# Nanobody design against an excisionase

The target was an excisionase, or possibly one domain of it, a type of protein that helps integrated DNA elements leave a host chromosome.

Target sequence: MAYKTMEELLASNKAYLTPCEVAGVLGTTDQQVRVCARQRPDLLGFPTIIMGSRVKIPRIPFLQYLGVKGAGEHGEE

The site combined helical residues (Met6, Leu10, Gly24 to Leu26, several between Gln32 and Gln39, Tyr65 and Leu66) with loop residues, among them Gly27, Thr28, Leu43, Leu44, Phe46 and Gly67 to Lys69. The binder was a 119-residue nanobody, numbered sequentially along its chain rather than by an antibody scheme.

Starting nanobody: QVQLQESGGGLVQAGGSLRLSCAASGSISSINIVGWYRQAPGKLRELVAAIFRLGGTYYADSVKGRFTISRDNAKNTVYLQMNSLKAEDTAVYYCNAKQFLDGRLYDYWGQGTQVTVSS

This is the structural model for those sequences.
Amino acid sequence: MAYKTMEELLASNKAYLTPCEVAGVLGTTDQQVRVCARQRPDLLGFPTIIMGSRVKIPRIPFLQYLGVKGAGEHGEE
Amino acid sequence: QVQLQESGGGLVQAGGSLRLSCAASGSISSINIVGWYRQAPGKLRELVAAIFRLGGTYYADSVKGRFTISRDNAKNTVYLQMNSLKAEDTAVYYCNAKQFLDGRLYDYWGQGTQVTVSS
Repeated sequence: MAYKTMEELLASNKAYLTPCEVAGVLGTTDQQVRVCARQRPDLLGFPTIIMGSRVKIPRIPFLQYLGVKGAGEHGEE
Repeated sequence: QVQLQESGGGLVQAGGSLRLSCAASGSISSINIVGWYRQAPGKLRELVAAIFRLGGTYYADSVKGRFTISRDNAKNTVYLQMNSLKAEDTAVYYCNAKQFLDGRLYDYWGQGTQVTVSS
């Protein structure tokens, strides 16, 4: 399972990330991200969306949670 | 619990340099991200630089090439070397540690250190 680096997340133009894509930056596993998103989303600090069996993480709000200035400005999806 | 203490701030002339230190205490073994944030009066706190446990760094565009984040694992300390300082770098600088533990994302913050860049 290939986790993404911060550089890869910044270069992405996706509107949503998966637990796999954020796990590396957070220093955890995709399973831990999924469990927390379903059971205690209030403990994550960034929004998640539950769609059936899938957990989606809005990319811009996730980057804003990390404090990246300019996330969501021109050219961001 | 992780406690963070910043040092190294102060008054410096434009073009000068400072090195900030963030010393961590407590249980640091699973700290995943250490970042330097800054906040000027009336502005939102912004991430300036970060260093990740598994490797890699991040720099905001406004500081890239001038600031360098590094860590000394033996001392549980993260440094921010700030060169070629500008007036717009004036802010309170905060150290932050992010730890994902037991299904929860913890944020630990230092008290902040003032950096003032004069012309």

Each design made one swap in the incumbent, the best nanobody up to that point, and was compared with it. Every gain, loss and tie described here, like every structure, was a computed estimate rather than a measurement.

## CDR3 and the CDR2 loop

The first design, F100G, removed a CDR3 ring that had packed against the target's Thr28, Gln32 and Leu44. The swap was predicted to be damaging. No reliable binding pose emerged, which suggested that the ring had helped to seat the loop. Glycine would also have made the backbone more flexible.

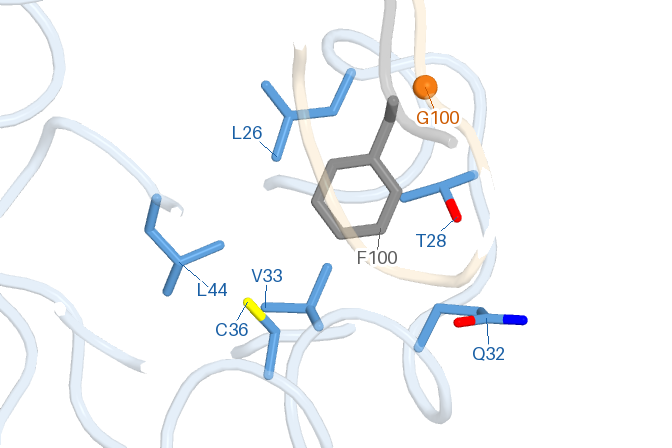
F100G laid onto the earlier pose near target Thr28, Gln32 and Leu44, with the old side chain gray, the new one orange and target residues blue. Throughout, dashed lines are the polar contacts of just the one model drawn; the description keeps to bonds found in a majority of the models.

L105F enlarged a CDR3 leucine that lay against target Leu26, Leu44 and Tyr65 and shared a backbone hydrogen bond with target Leu43. This change was predicted to be tolerated, with about the same standing as the incumbent, and was not kept. Phenylalanine preserved those contacts except the one to Tyr65, while the binder's Arg104 came close to the like-charged target Arg40. The hydrophobic patch apparently had room for a ring but offered no net reward for it.

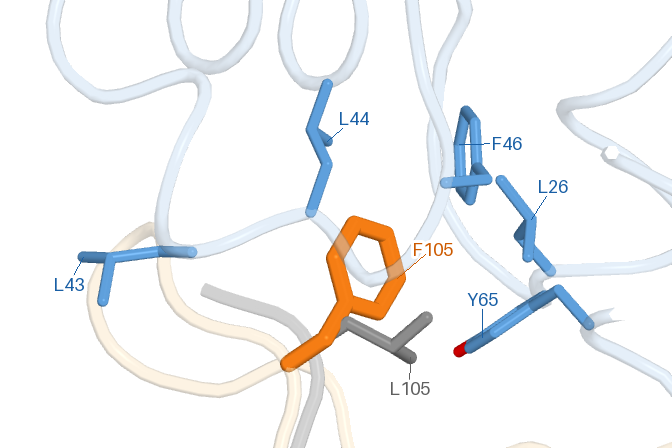
L105F beside target Leu26, Leu43, Leu44, Phe46 and Tyr65.

With F100Y, a hydroxyl was added to the binder ring that rested on target Thr28, Gln32 and Leu44. The prediction was that this would be damaging. The variant could not be placed with confidence, so the cause remained uncertain, though a polar tip may have been hard to accommodate there.

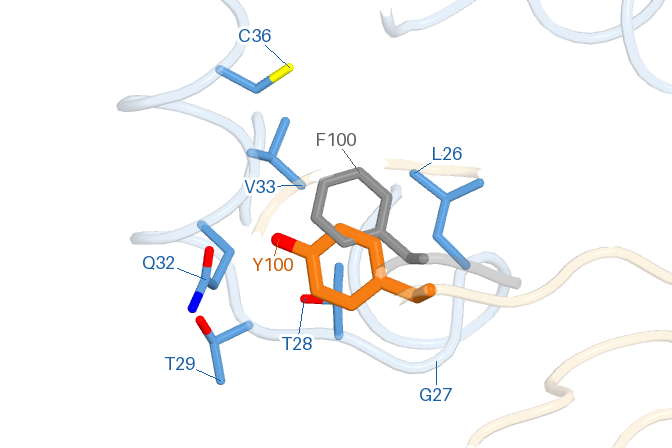
F100Y laid onto the earlier pose among target Leu26 to Thr29, Gln32, Val33 and Cys36.

F100L exchanged the same ring, with its contacts to target Thr28, Gln32 and Leu44, for a branched aliphatic side chain. It too was predicted to be damaging, and it yielded no dependable pose. Hydrophobicity alone was evidently insufficient. Together, the glycine, tyrosine and leucine designs pointed to a need for a flat, fully nonpolar ring.

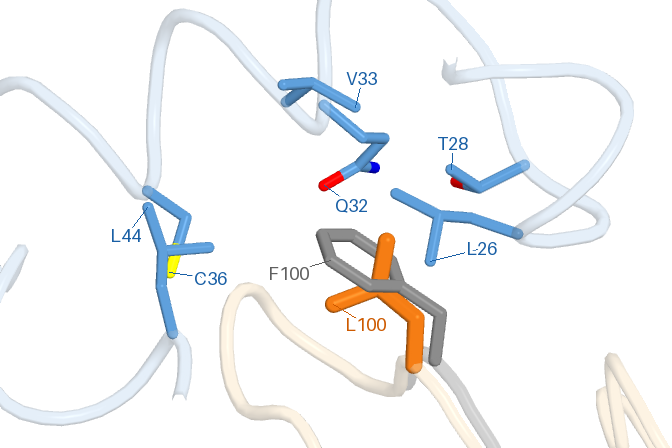
F100L with target Leu26, Thr28, Gln32, Val33, Cys36 and Leu44.

In CDR2, L54T put a small polar residue in place of a leucine that only grazed target Gly24. The swap was predicted to be tolerated, making no real difference, and the incumbent stayed. Threonine brushed Gly24 just as lightly, so there was probably little interaction to lose or gain.

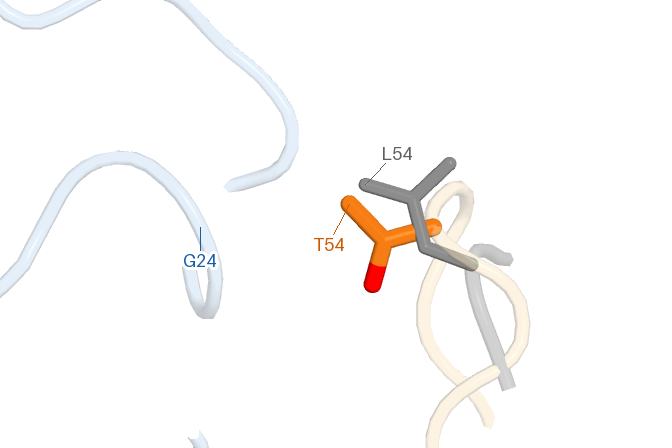
L54T next to target Gly24.

G103L gave a side chain to a CDR3 glycine that had made only faint contact with target Cys36 and Leu43. It was predicted to be strongly advantageous, and this design became the incumbent. Leucine packed against target Val35 and Cys36, and the framework's Tyr37 gained packing against target Leu66. The likely explanation was that leucine covered a nonpolar stretch of helix that glycine had left unused.

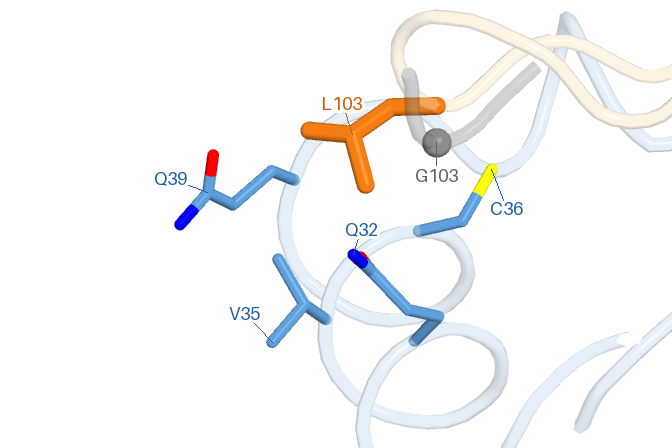
G103L facing target Gln32, Val35, Cys36 and Gln39.

## The surface around target Met6, Val25 and Leu66

The new incumbent's Lys98, at the base of CDR3, lay along target Tyr65 and Leu66, and K98W replaced it with tryptophan. The swap was predicted to be severely damaging. No credible pose was found. A lysine can pack through its slender, flexible carbon chain, and a rigid double ring may have been too wide for that space, although the lost charge could also have mattered.

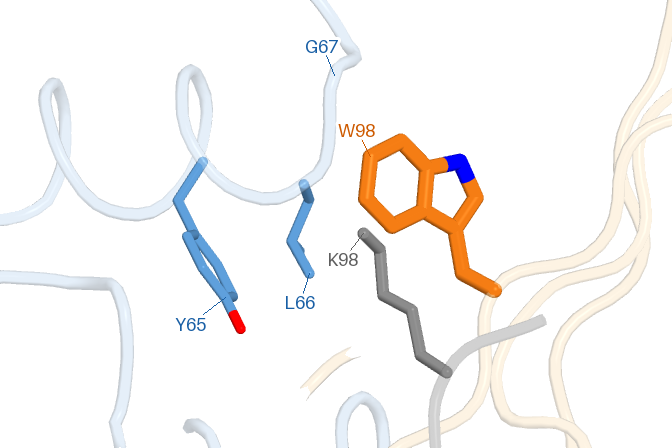
K98W near target Tyr65, Leu66 and Gly67.

F52G stripped away the CDR2 ring that sat on target Met6 and Val25. A heavily damaging effect was predicted, and the complex could no longer be modelled with confidence. Phenylalanine had probably bridged those two nonpolar side chains, which glycine had no means of doing.

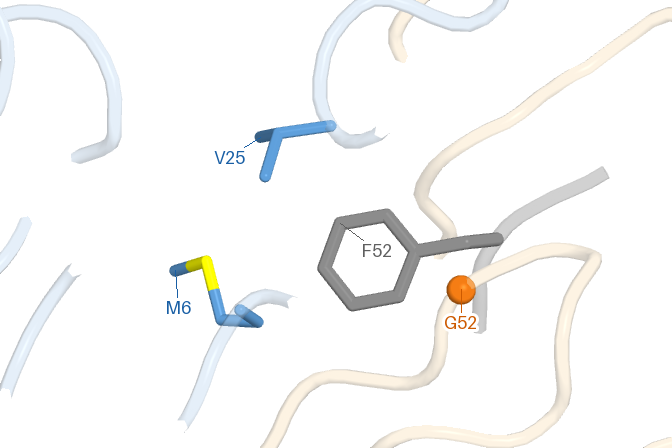
F52G beside target Met6 and Val25.

Y58T shortened the binder tyrosine that covered target Met6 and Leu10. This was predicted to be very damaging, again with no trustworthy pose. Threonine retained a hydroxyl but lacked the ring, which suggested that the tyrosine's reach and broad packing surface were what counted.

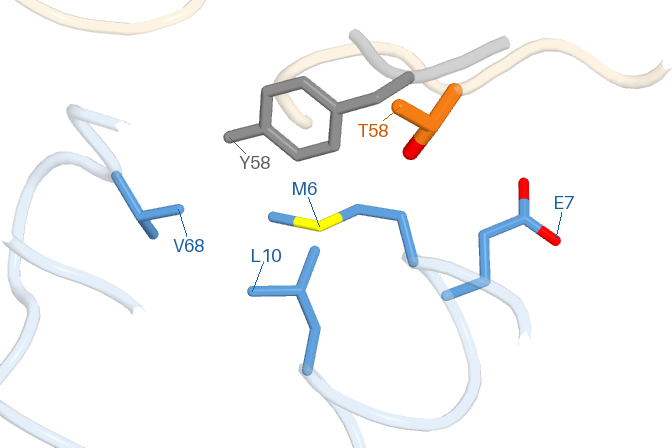
Y58T with target Met6, Glu7, Leu10 and Val68.

In F52Y, the binder ring between target Met6 and Val25 received a hydroxyl. The design was predicted to be damaging, though less so than glycine at that position. Tyrosine still packed on Val25 but no longer on Met6. Both swaps fitted the idea that the position needed a nonpolar group able to engage the two residues at once.

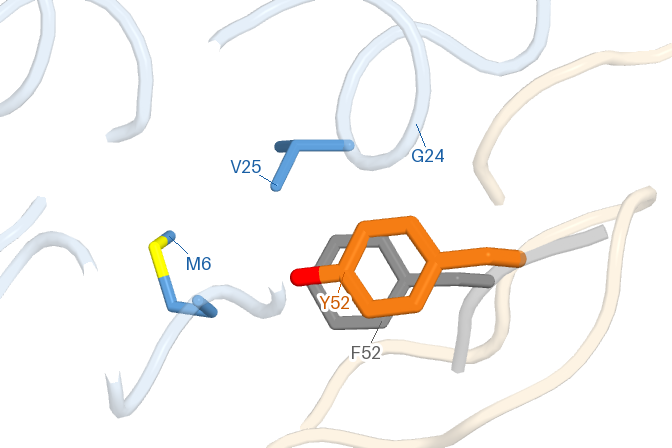
F52Y alongside target Met6, Gly24 and Val25.

I33V trimmed one carbon from the CDR1 isoleucine that packed on target Val25. The change was predicted to be damaging. Valine scarcely reached Val25, and other contacts disappeared: the hydrogen bond from binder Asn32 to the target Leu26 backbone, the packing of binder Leu54 on target Gly27, and that of binder Lys98 on target Leu66. A close fit at position 33 seemed to hold neighbouring parts of the interface in place.

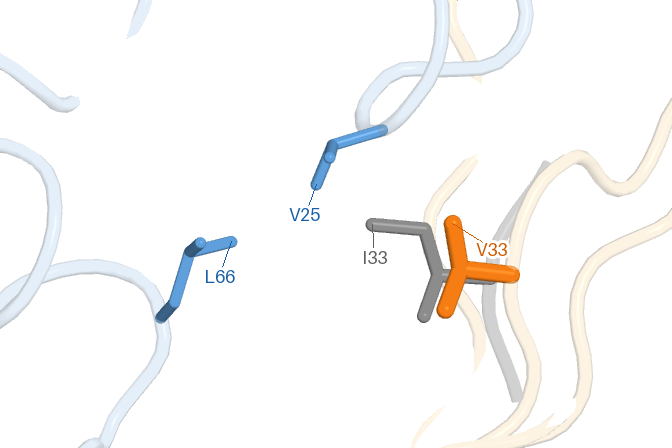
I33V near target Val25 and Leu66.

## The helix at target Val35 and the contact at Val25

L103F put an aromatic ring where the incumbent's leucine met target Val35 and Cys36. It was predicted to be damaging. Phenylalanine packed on target Gln32 and Val35 but gave up Cys36, so the larger, flatter side chain probably matched this helix surface less well than leucine had.

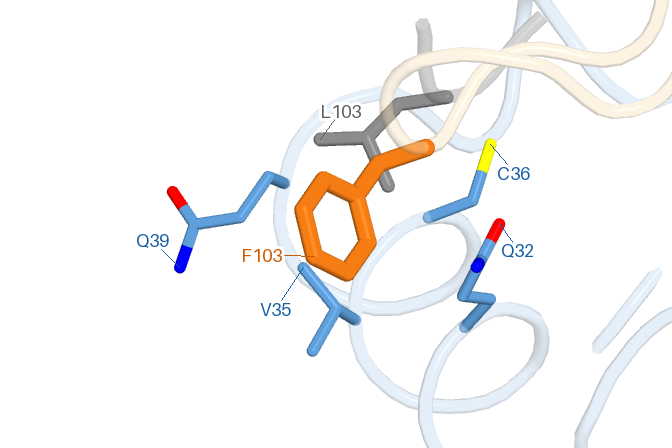
L103F against target Gln32, Val35, Cys36 and Gln39.

L103E introduced a negative charge at that same contact with target Val35 and Cys36. The predicted effect was damaging here as well. Glutamate packed only on Val35 and showed no compensating polar interaction. As with phenylalanine, the Cys36 contact was lost, and a carboxylate would presumably have been costly to shield from water beside nonpolar residues.

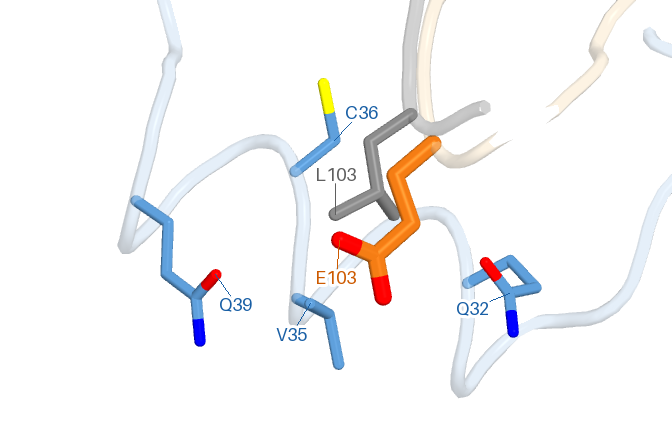
L103E by target Gln32, Val35, Cys36 and Gln39.

Back in CDR1, I33R replaced the isoleucine on target Val25 with a long, positively charged side chain. This swap was predicted to be highly damaging, and no convincing pose was obtained. Taken with the valine design, it suggested a snug hydrophobic space that valine underfilled and that could not accept arginine's length or charge.

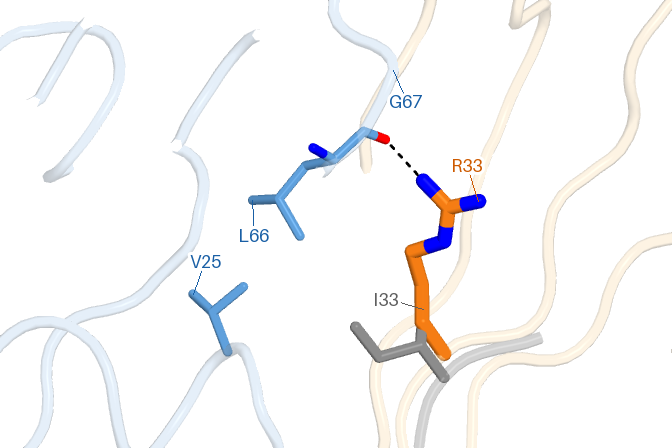
I33R with target Val25, Leu66 and Gly67.

## The target loops at Gly27 and Leu44

R53K changed a CDR2 arginine that had hydrogen-bonded to the backbone of target Gly27, while retaining the positive charge. The swap was predicted to be advantageous and was carried forward into a new incumbent. Lysine made only glancing contact with Gly27, and the hydrogen bond was gone. The contacts did not explain the gain, but they indicated that this bond was dispensable.

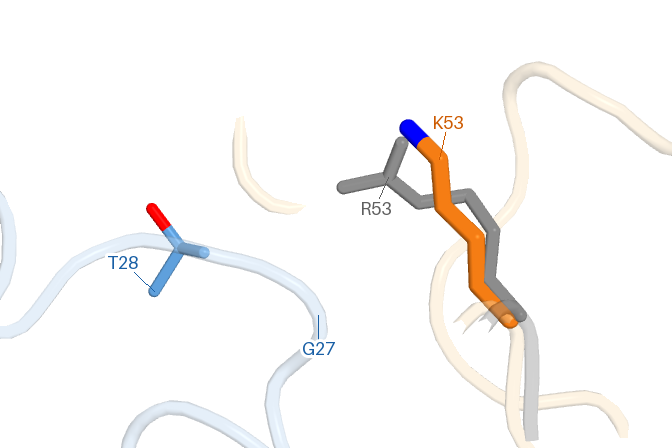
R53K near target Gly27 and Thr28.

In that incumbent, binder Leu105 packed on target Leu44, Phe46 and Tyr65 and kept its backbone bond to target Leu43. L105V shortened it, a change predicted to be badly damaging. Valine held the backbone bond but packed only on Leu44. Binder Phe100 also lost its contact with target Cys36, and binder Asp107 its hydrogen bond to target Tyr65. Since phenylalanine had been tolerated earlier, the position appeared to need at least leucine's reach.

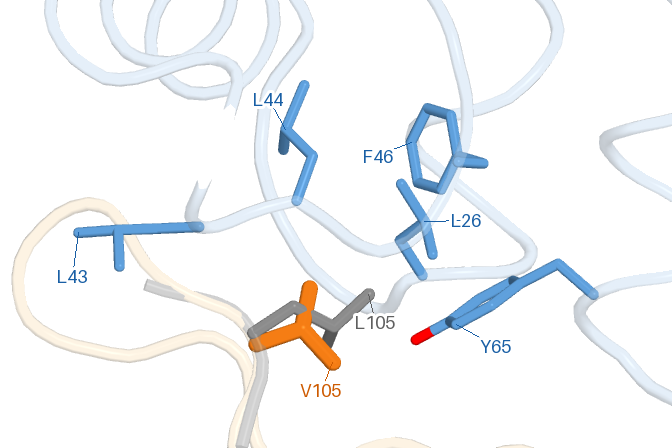
L105V among target Leu26, Leu43, Leu44, Phe46 and Tyr65.

N32G removed a CDR1 side chain that packed on target Leu26 and Gly27 and hydrogen-bonded to the backbone of both. It was predicted to be advantageous, and the design took over as incumbent. Glycine only skimmed target Val25, Leu26 and Gly27, but binder Phe100 gained packing against target Val33. Removing the asparagine may have let CDR3 settle more closely, outweighing the lost hydrogen bonds.

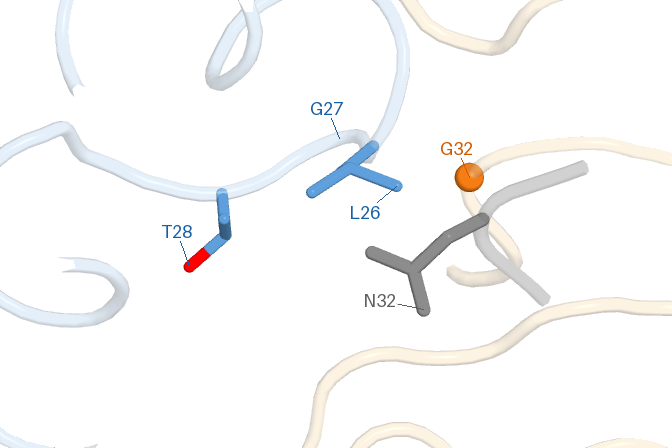
N32G beside target Leu26, Gly27 and Thr28.

L103G restored the original glycine in place of the binder leucine, which by then packed on target Gln32, Val35 and Cys36. The reversal was predicted to be damaging, so leucine stayed. Glycine again made only marginal contact with target Cys36 and Leu43, supporting the inference that covering this helix still mattered alongside the other retained swaps.

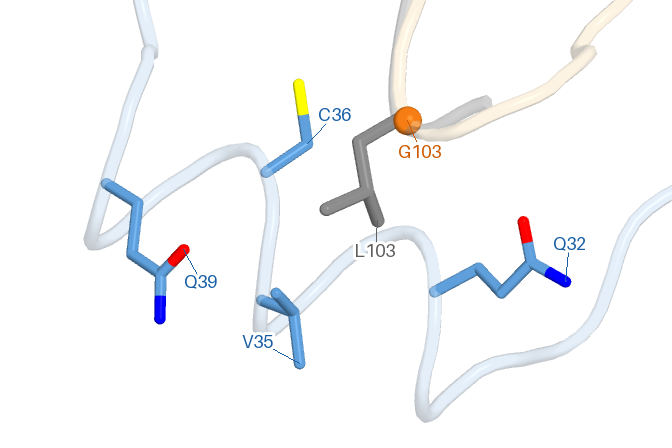
L103G opposite target Gln32, Val35, Cys36 and Gln39.

## The whole interface

The best design overall carried G103L, R53K and N32G. It was predicted to be far better than the starting nanobody, and its interface was modelled with moderate confidence.

Final nanobody: QVQLQESGGGLVQAGGSLRLSCAASGSISSIGIVGWYRQAPGKLRELVAAIFKLGGTYYADSVKGRFTISRDNAKNTVYLQMNSLKAEDTAVYYCNAKQFLDLRLYDYWGQGTQVTVSS

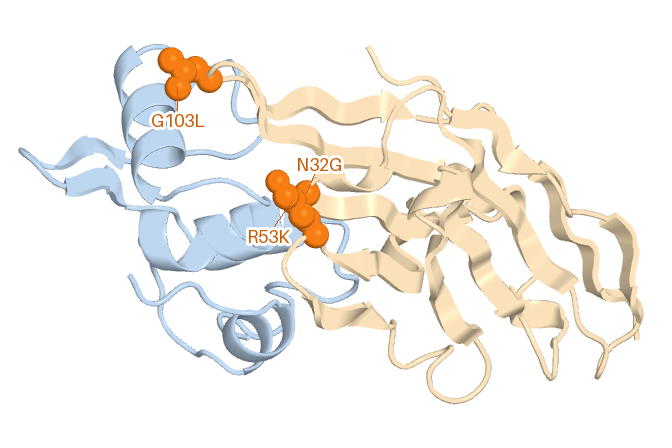
The final complex, with the target pale blue, the binder pale orange and the side chains that differ from the start shown as orange spheres.

## What the target wanted from a binder

The predictions favored closely fitted hydrophobic side chains. In CDR3, they favored phenylalanine at 100 against target Thr28, Gln32, Val33, Cys36 and Leu44, and leucine at 103 against target Gln32, Val35 and Cys36. Binder position 105 needed the reach of leucine or phenylalanine in the patch around target Leu44, and the slim Lys98 was preferred to tryptophan beside target Tyr65 and Leu66. In the other loops, binder Ile33 and Phe52 covered target Val25, while Phe52 and Tyr58 covered target Met6, with Tyr58 extending to Leu10.

Near target Gly27, the predictions favored glycine at binder position 32 and lysine at 53, even at the cost of hydrogen bonds, and position 54 accepted either leucine or threonine. The framework's Tyr37, Glu46 and Leu47 met the target between Leu66 and Lys69, and binder Asp107 bonded to target Tyr65, but none of these was varied.

The changes to avoid, according to the predictions, were shrinking the side chains at binder positions 33, 52, 58, 100, 103 or 105, adding a hydroxyl to Phe52 or Phe100, placing arginine at 33 or glutamate at 103, and putting a bulky ring at 98 or 103.